Our target is nitrogen regulatory protein P-II from Alphaproteobacteria, with this sequence: MTTTTHRRRIEVLADEPLIPVIIRLAAEAGIIHYTLLPTLGGAGAHGRWRDDQLSGATAKVMFLAVTGPEHADAFIDRLAPLLESHHLMLMSSDVEVVRSRKFD

Our starting binder is this nanobody, numbered sequentially along its chain: QVQLQESGGGLVQPGGSLRLSCAASGFTISKYYMYWVRQAPGEGREWVSVIDPDGTKKYYADSVKGRFTIARDNVKNTLYLLMDSLKSDDTAVYYCAALNVSATSKDDLFHWGQGTQVTVSS

Predicted starting complex, target first:
Amino acid sequence: MTTTTHRRRIEVLADEPLIPVIIRLAAEAGIIHYTLLPTLGGAGAHGRWRDDQLSGATAKVMFLAVTGPEHADAFIDRLAPLLESHHLMLMSSDVEVVRSRKFD
Amino acid sequence: QVQLQESGGGLVQPGGSLRLSCAASGFTISKYYMYWVRQAPGEGREWVSVIDPDGTKKYYADSVKGRFTIARDNVKNTLYLLMDSLKSDDTAVYYCAALNVSATSKDDLFHWGQGTQVTVSS
């Protein structure tokens, strides 16, 4: 038997050296559980990036968290001033989180 | 009145050095992550370096790593950027910025400076 709950999924794509700041902002918004996803590469408004030694200057990491709507909104508000200058991609979506339910 | 005032920009030859300063007034920088951000002609702003509130952790964009050094003096309420081995690609307006991750209002969250011009040309 499974159950679902509604949550907010927040994704922030950032240059790798900025990730510690993203983590700190998340913690101040009440988000302490997250996943970091390395990226193989991509292309954006500020150029291409790859996860290789020749262009390590442009490596990006995705910060991923699933949290309640109040914590998500607080985190988004803290990130808003940084979006352009720090080249952040911030996405928010509604998700259902599925859990297994054991016999109680 | 909260202000960040940059200084120390100028014209320098490739391979040269500059030291930028950013003096804060109307608030103390000790609780803030401090940033240098630059904007080259015809481009958007891009972060250059960040230093945490007590100065123990420093981060650099890969384009400047090994050439630039960020430093803070919380007693003088001043942020610095020491730039060595300058290249023409470093030509930009350099802005100082402050972020208080613990701020409870948007007005206290982030502050920008006015900018100082750095030009690297032969």

Every structure and binding effect here is computed rather than measured.

## Mutant 1: T56G

We begin with T56G, in the binder's CDR2 loop, where the threonine makes no lasting contact with the target.

The predicted consequence of T56G is strengthened binding, so it becomes the running best. Glycine makes no lasting contact either, although binder Y35 gains a hydrogen bond to target H86. Perhaps glycine's backbone freedom helps the loop settle, but contacts at the mutated site don't explain the gain.

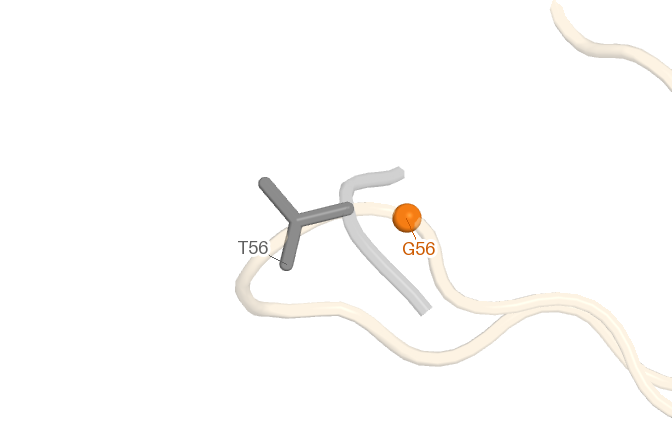
Here is T56G, with the old side chain gray and the new residue orange; target residues are blue in these close-ups, though none is near enough to appear here. In every panel, a dashed line is a polar contact in that particular model; only those that persist from model to model count as bonds in the text.

## Mutant 2: Y35R

Next comes Y35R, in CDR1. This tyrosine rests against H86, on a target helix, and makes the hydrogen bond we just met.

Put simply, Y35R is predicted to make this binder stick far less tightly. The model cannot place the mutant with confidence, so we have no contacts to read. A flexible, charged arginine is probably a poor substitute for a ring beside that histidine.

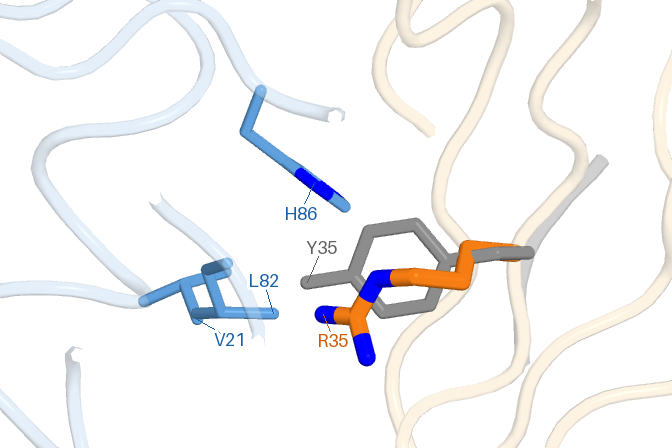
We see Y35R with target residues V21, L82 and H86.

## Mutant 3: D54T

Back in CDR2, D54T replaces an aspartate that forms a salt bridge with target R24.

By our prediction, D54T likely disfavors complex formation. Threonine finds no steady partner. The binder also loses hydrogen bonds from Y35 to target H86 and from the R45 backbone to target E84, and its V101 comes off target E28. A neutral residue cannot supply the charge pairing, which may help hold the whole binder in position.

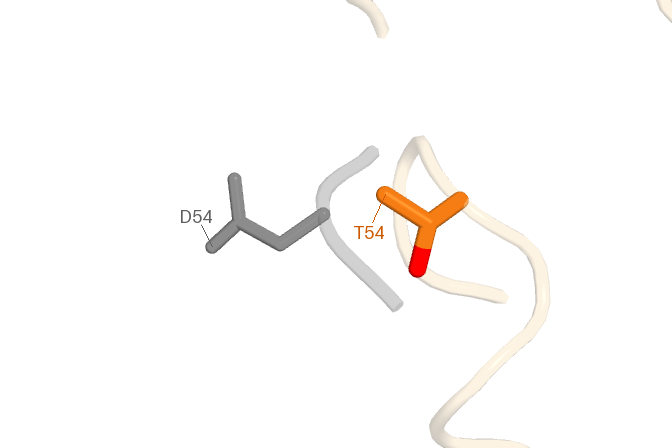
For D54T, the old binder is laid onto the new pose, with no target residue close enough to draw.

## Mutant 4: L99F

L99F takes us into CDR3, where the leucine nestles against L25 and L82, both in target helices.

Against the running best, the L99F variant loses heavily on predicted affinity. No reliable pose emerges. Phenylalanine is hydrophobic too, so we suspect shape: its broad, rigid ring may not fit where a branched leucine does.

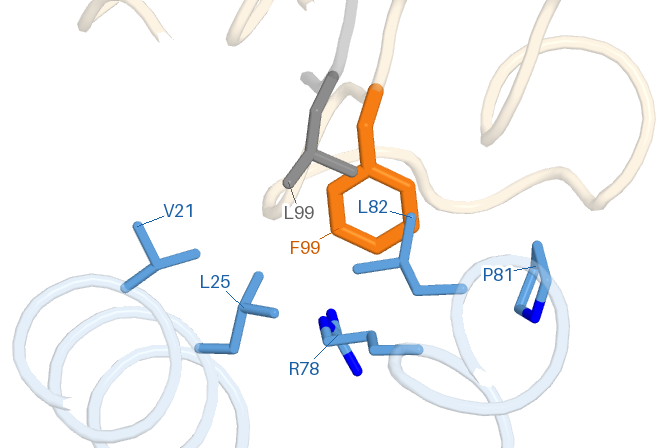
L99F appears among target residues V21, L25, R78, P81 and L82.

## Mutant 5: S102M

Further along CDR3, S102M changes a serine that only grazes target E28 and R78.

Our model suggests that S102M has little effect on recognition of the target, and serine stays. Methionine brushes the same residues, plus target R24. These charged neighbors apparently offer a longer, nonpolar side chain little to grip.

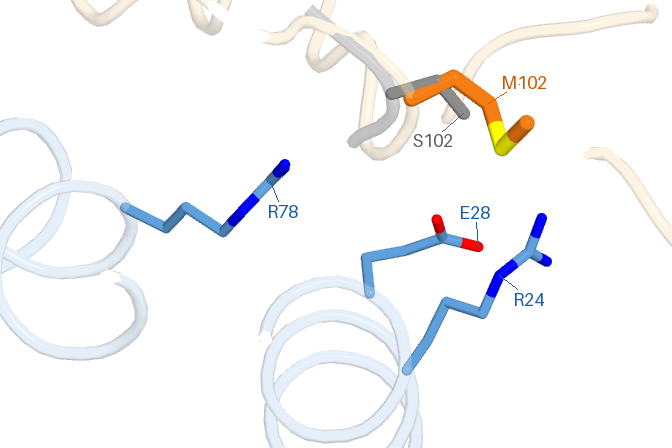
This is S102M beside target R24, E28 and R78.

## Mutant 6: V101I

Next door, V101I adds a carbon. The valine lies against target R24, L25 and E28, while its backbone hydrogen-bonds to target R78.

The computed consequence of V101I is weakened binding. Isoleucine keeps the backbone bond and the packing on target L25 and E28, but loses R24. That suggests a closely fitted site, where even a little extra bulk changes how the residue sits.

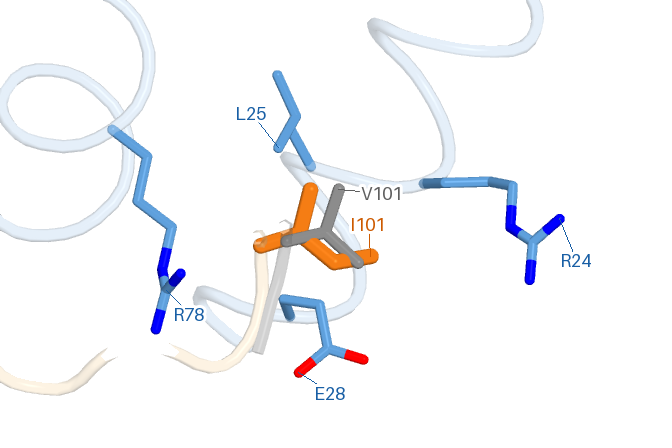
V101I is shown with target R24, L25, E28 and R78.

## Mutant 7: V101Y

V101Y swaps that same valine, seated on target R24, L25 and E28, for an aromatic ring.

Put simply, we expect V101Y to make this binder stick much less tightly. Its placement is too uncertain to give contacts. Taken with isoleucine, though, the result points to a size limit, since the bigger replacement pays the bigger penalty. Valine stays.

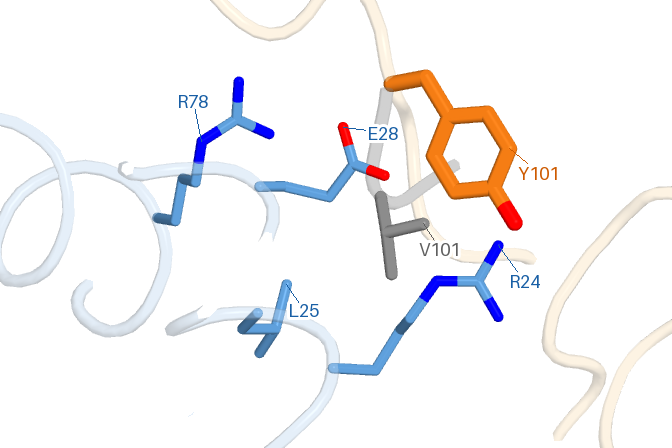
The V101Y mutant is laid onto the earlier design's pose, beside target R24, L25, E28 and R78.

## Mutant 8: Y35H

We return to CDR1 with Y35H. Recall that the tyrosine both touches target H86 and hydrogen-bonds to it.

In the model, Y35H likely favors complex formation, and it joins T56G in the running best. Histidine keeps both interactions, so the contacts alone don't explain its advantage. A smaller ring may make them with less strain. Alongside the arginine result, this suggests a preference for a compact, hydrogen-bonding ring.

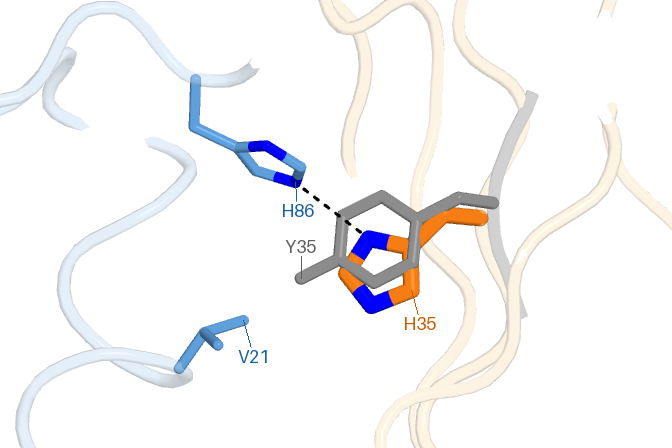
Here we have Y35H with target V21 and H86.

## Mutant 9: V50T

In CDR2, V50T trades a methyl group for a hydroxyl. The valine makes only glancing contact with target L18 and V21.

Against the running best, the V50T variant loses on computed affinity. Threonine just skims target L18, V21 and H86. In the binder's framework, V37 picks up contact with target S85, but W47 loses its hydrogen bond to target D15. Plausibly, the short side chain leaves its hydroxyl by a hydrophobic surface without a partner.

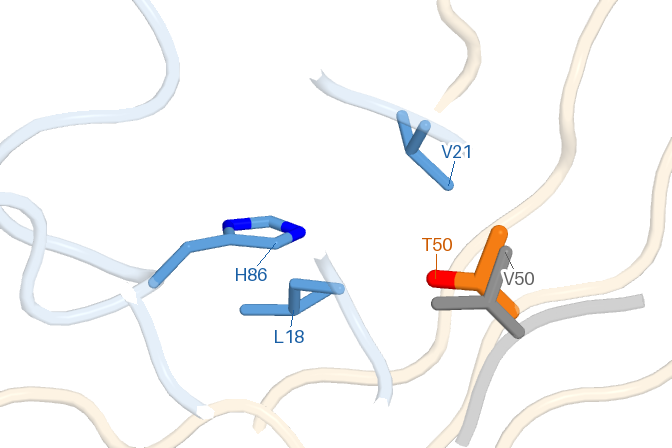
V50T is drawn with target L18, V21 and H86.

## Mutant 10: S102A

S102A removes the hydroxyl from the CDR3 serine that lightly touches target E28 and R78.

Our model suggests that S102A leaves recognition of the target essentially unchanged, so it isn't carried forward. Alanine makes the same faint contacts. As with methionine, we infer that the serine's hydroxyl contributes little.

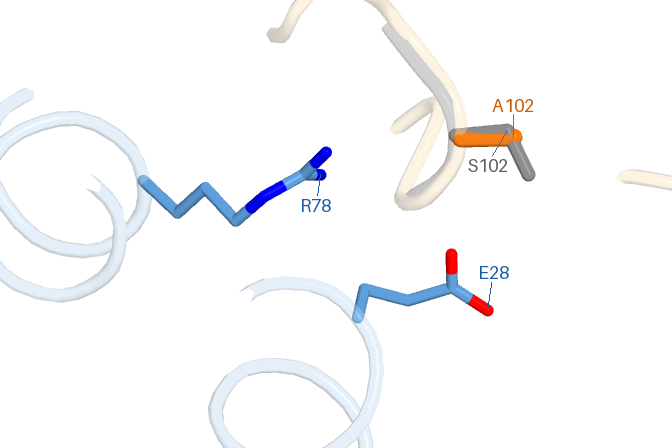
We see S102A next to target E28 and R78.

## Mutant 11: V50Y

Now V50Y puts a tyrosine in place of the CDR2 valine that scarcely reaches target L18 and V21.

The predicted consequence of V50Y is strengthened binding, and the running best now carries T56G, Y35H and V50Y. The ring lies against target P17, L18 and V21, and the hydroxyl hydrogen-bonds to the target backbone at P17 and V21. Tyrosine seems to span a gap that valine and threonine leave open, covering hydrophobic surface while bringing its polar tip to a partner.

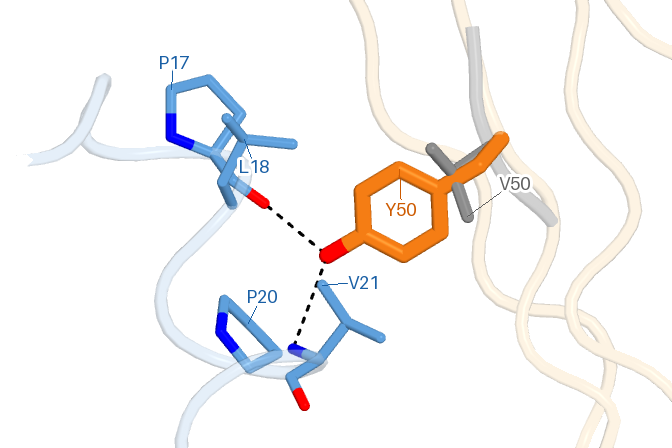
V50Y appears with target P17, L18, P20 and V21.

## Mutant 12: Y33E

Y33E puts a negative charge into CDR1, replacing a tyrosine that leans on target V21 and R24.

Put simply, Y33E is predicted to make this binder stick far less tightly. Glutamate still touches target R24 and even forms a salt bridge with it, but gives up V21. Binder H35 stops packing against target H86, and binder W47 loses its hold on target D15 and P17. The new charge pair apparently cannot repay the loss of the ring's broad surface.

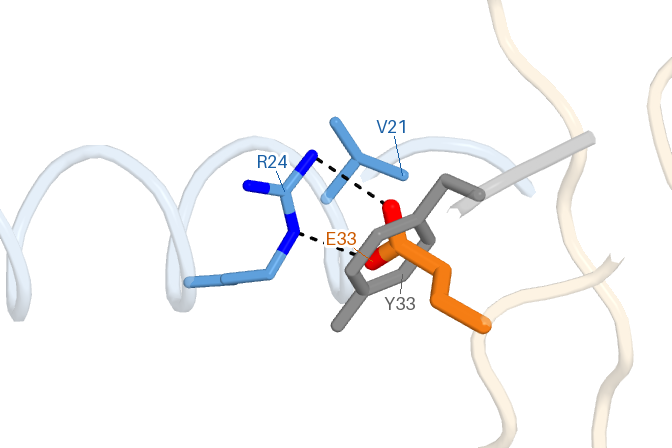
This is Y33E with target V21 and R24.

## Mutant 13: Y50F

Y50F removes only the hydroxyl from our new CDR2 tyrosine, which covers target P17, L18 and V21 and bonds to the backbone there.

By our prediction, Y50F likely disfavors complex formation. Phenylalanine keeps the packing but cannot make the hydrogen bonds. Binder Y33 gains a hydrogen bond to target R24, while binder Y59, L99 and V101 lose contact with target P20, L25 and E28, respectively. The hydroxyl seems to matter in its own right, perhaps by fixing how the binder sits.

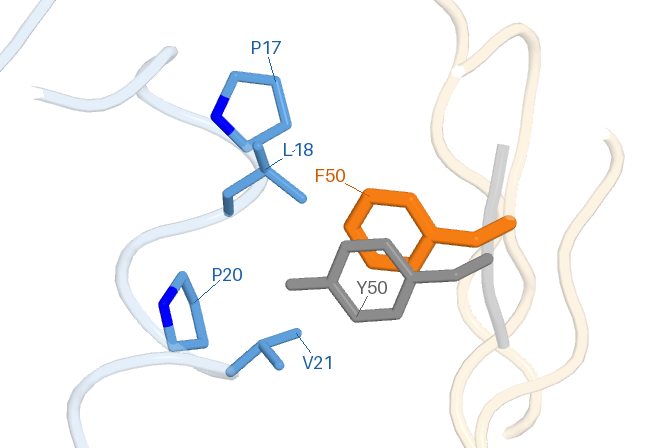
Y50F is shown beside target P17, L18, P20 and V21.

## Mutant 14: Y33N

With Y33N, a short, neutral amide replaces the CDR1 ring resting on target V21 and R24.

Against the running best, the Y33N variant loses by a wide margin on predicted affinity. Asparagine merely grazes target R24. In the binder's framework, R45 and W47 lose hydrogen bonds to target E84 and D15, and E46 parts from target H87. Since a neutral residue also fares badly, glutamate's charge is probably not the whole problem.

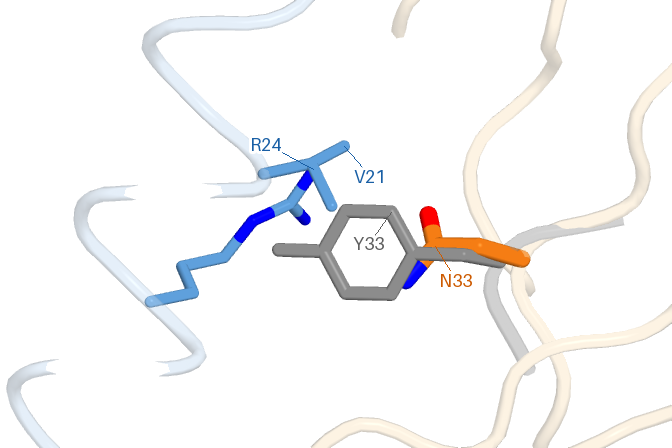
Here is Y33N with target V21 and R24.

## Mutant 15: S102E

S102E makes the CDR3 serine acidic. In the running best, that serine sits at the fringe of target R24, E28 and R78.

Our model suggests that S102E greatly hinders recognition of the target. The binder adopts a different pose, with the glutamate only brushing target R24. Because alanine and the long methionine are both tolerated in earlier designs, charge is a likelier cause than size, possibly through repulsion from target E28.

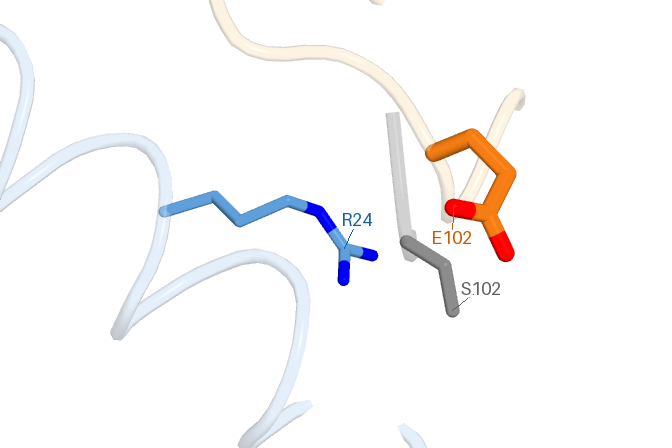
For S102E, the old binder is laid onto the new pose, with target R24 drawn.

## Mutant 16: Y33Q

Y33Q brings a longer amide to CDR1, again replacing the tyrosine that lies on target V21 and R24.

The computed consequence of Y33Q is weakened binding, so tyrosine stays. Glutamine reaches both residues, but only just. Binder D62, S63 and K106 gain contacts with target T58, G56 and D77, respectively, yet the framework suffers the same losses as with asparagine. The penalty is milder than for asparagine or glutamate, perhaps because a trace of contact with target V21 survives.

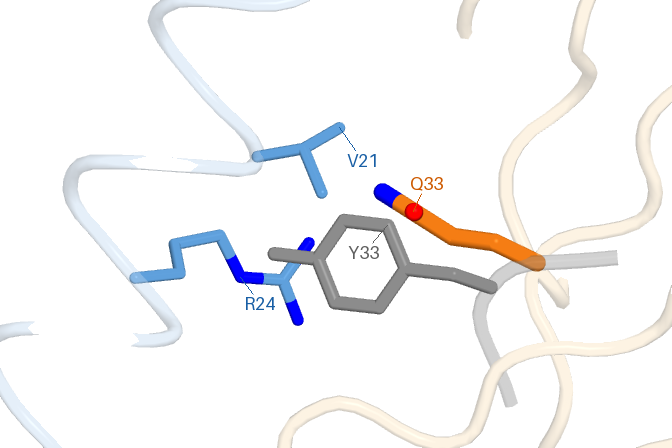
We see Y33Q beside target V21 and R24.

## What this target wants

The best design overall combines T56G, Y35H and V50Y. It is predicted to bind far better than our starting nanobody, though confidence in its modelled interface is moderate.

Here is its sequence: QVQLQESGGGLVQPGGSLRLSCAASGFTISKYYMHWVRQAPGEGREWVSYIDPDGGKKYYADSVKGRFTIARDNVKNTLYLLMDSLKSDDTAVYYCAALNVSATSKDDLFHWGQGTQVTVSS

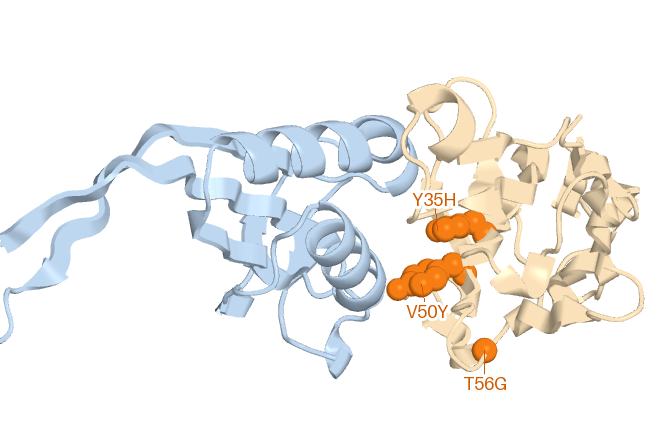
This is the whole final complex, with the target pale blue, the binder pale orange and the side chains that differ from the start as orange spheres.

So what do the predictions favor? Along the target helix bearing P17, L18, V21 and R24, they favor binder tyrosines at 33 and 50, the first apparently for its broad ring and the second for both packing and hydrogen bonds to the backbone. They also favor aspartate at binder position 54, facing target R24, and histidine at 35, facing target H86. Glycine at binder position 56 seems to help indirectly.

In CDR3, they favor modest aliphatic side chains: L99 against target L25 and L82, and V101 against target R24, L25 and E28. The binder's Y59, L109 and F110 add further packing, and its framework contributes through R45, E46, W47 and W112, largely around target residues 84 to 87. We have no mutations at those positions to tell us what else they would accept.

Finally, the predictions argue against extra bulk at binder positions 99 and 101, arginine at 35, threonine at 50 or 54, and an acid or amide at 33. Position 102 accepts serine, alanine or methionine, but glutamate is best avoided. In these models, the target rewards side chains that fit its hydrophobic helical surface closely and bring their polar groups within reach of a partner.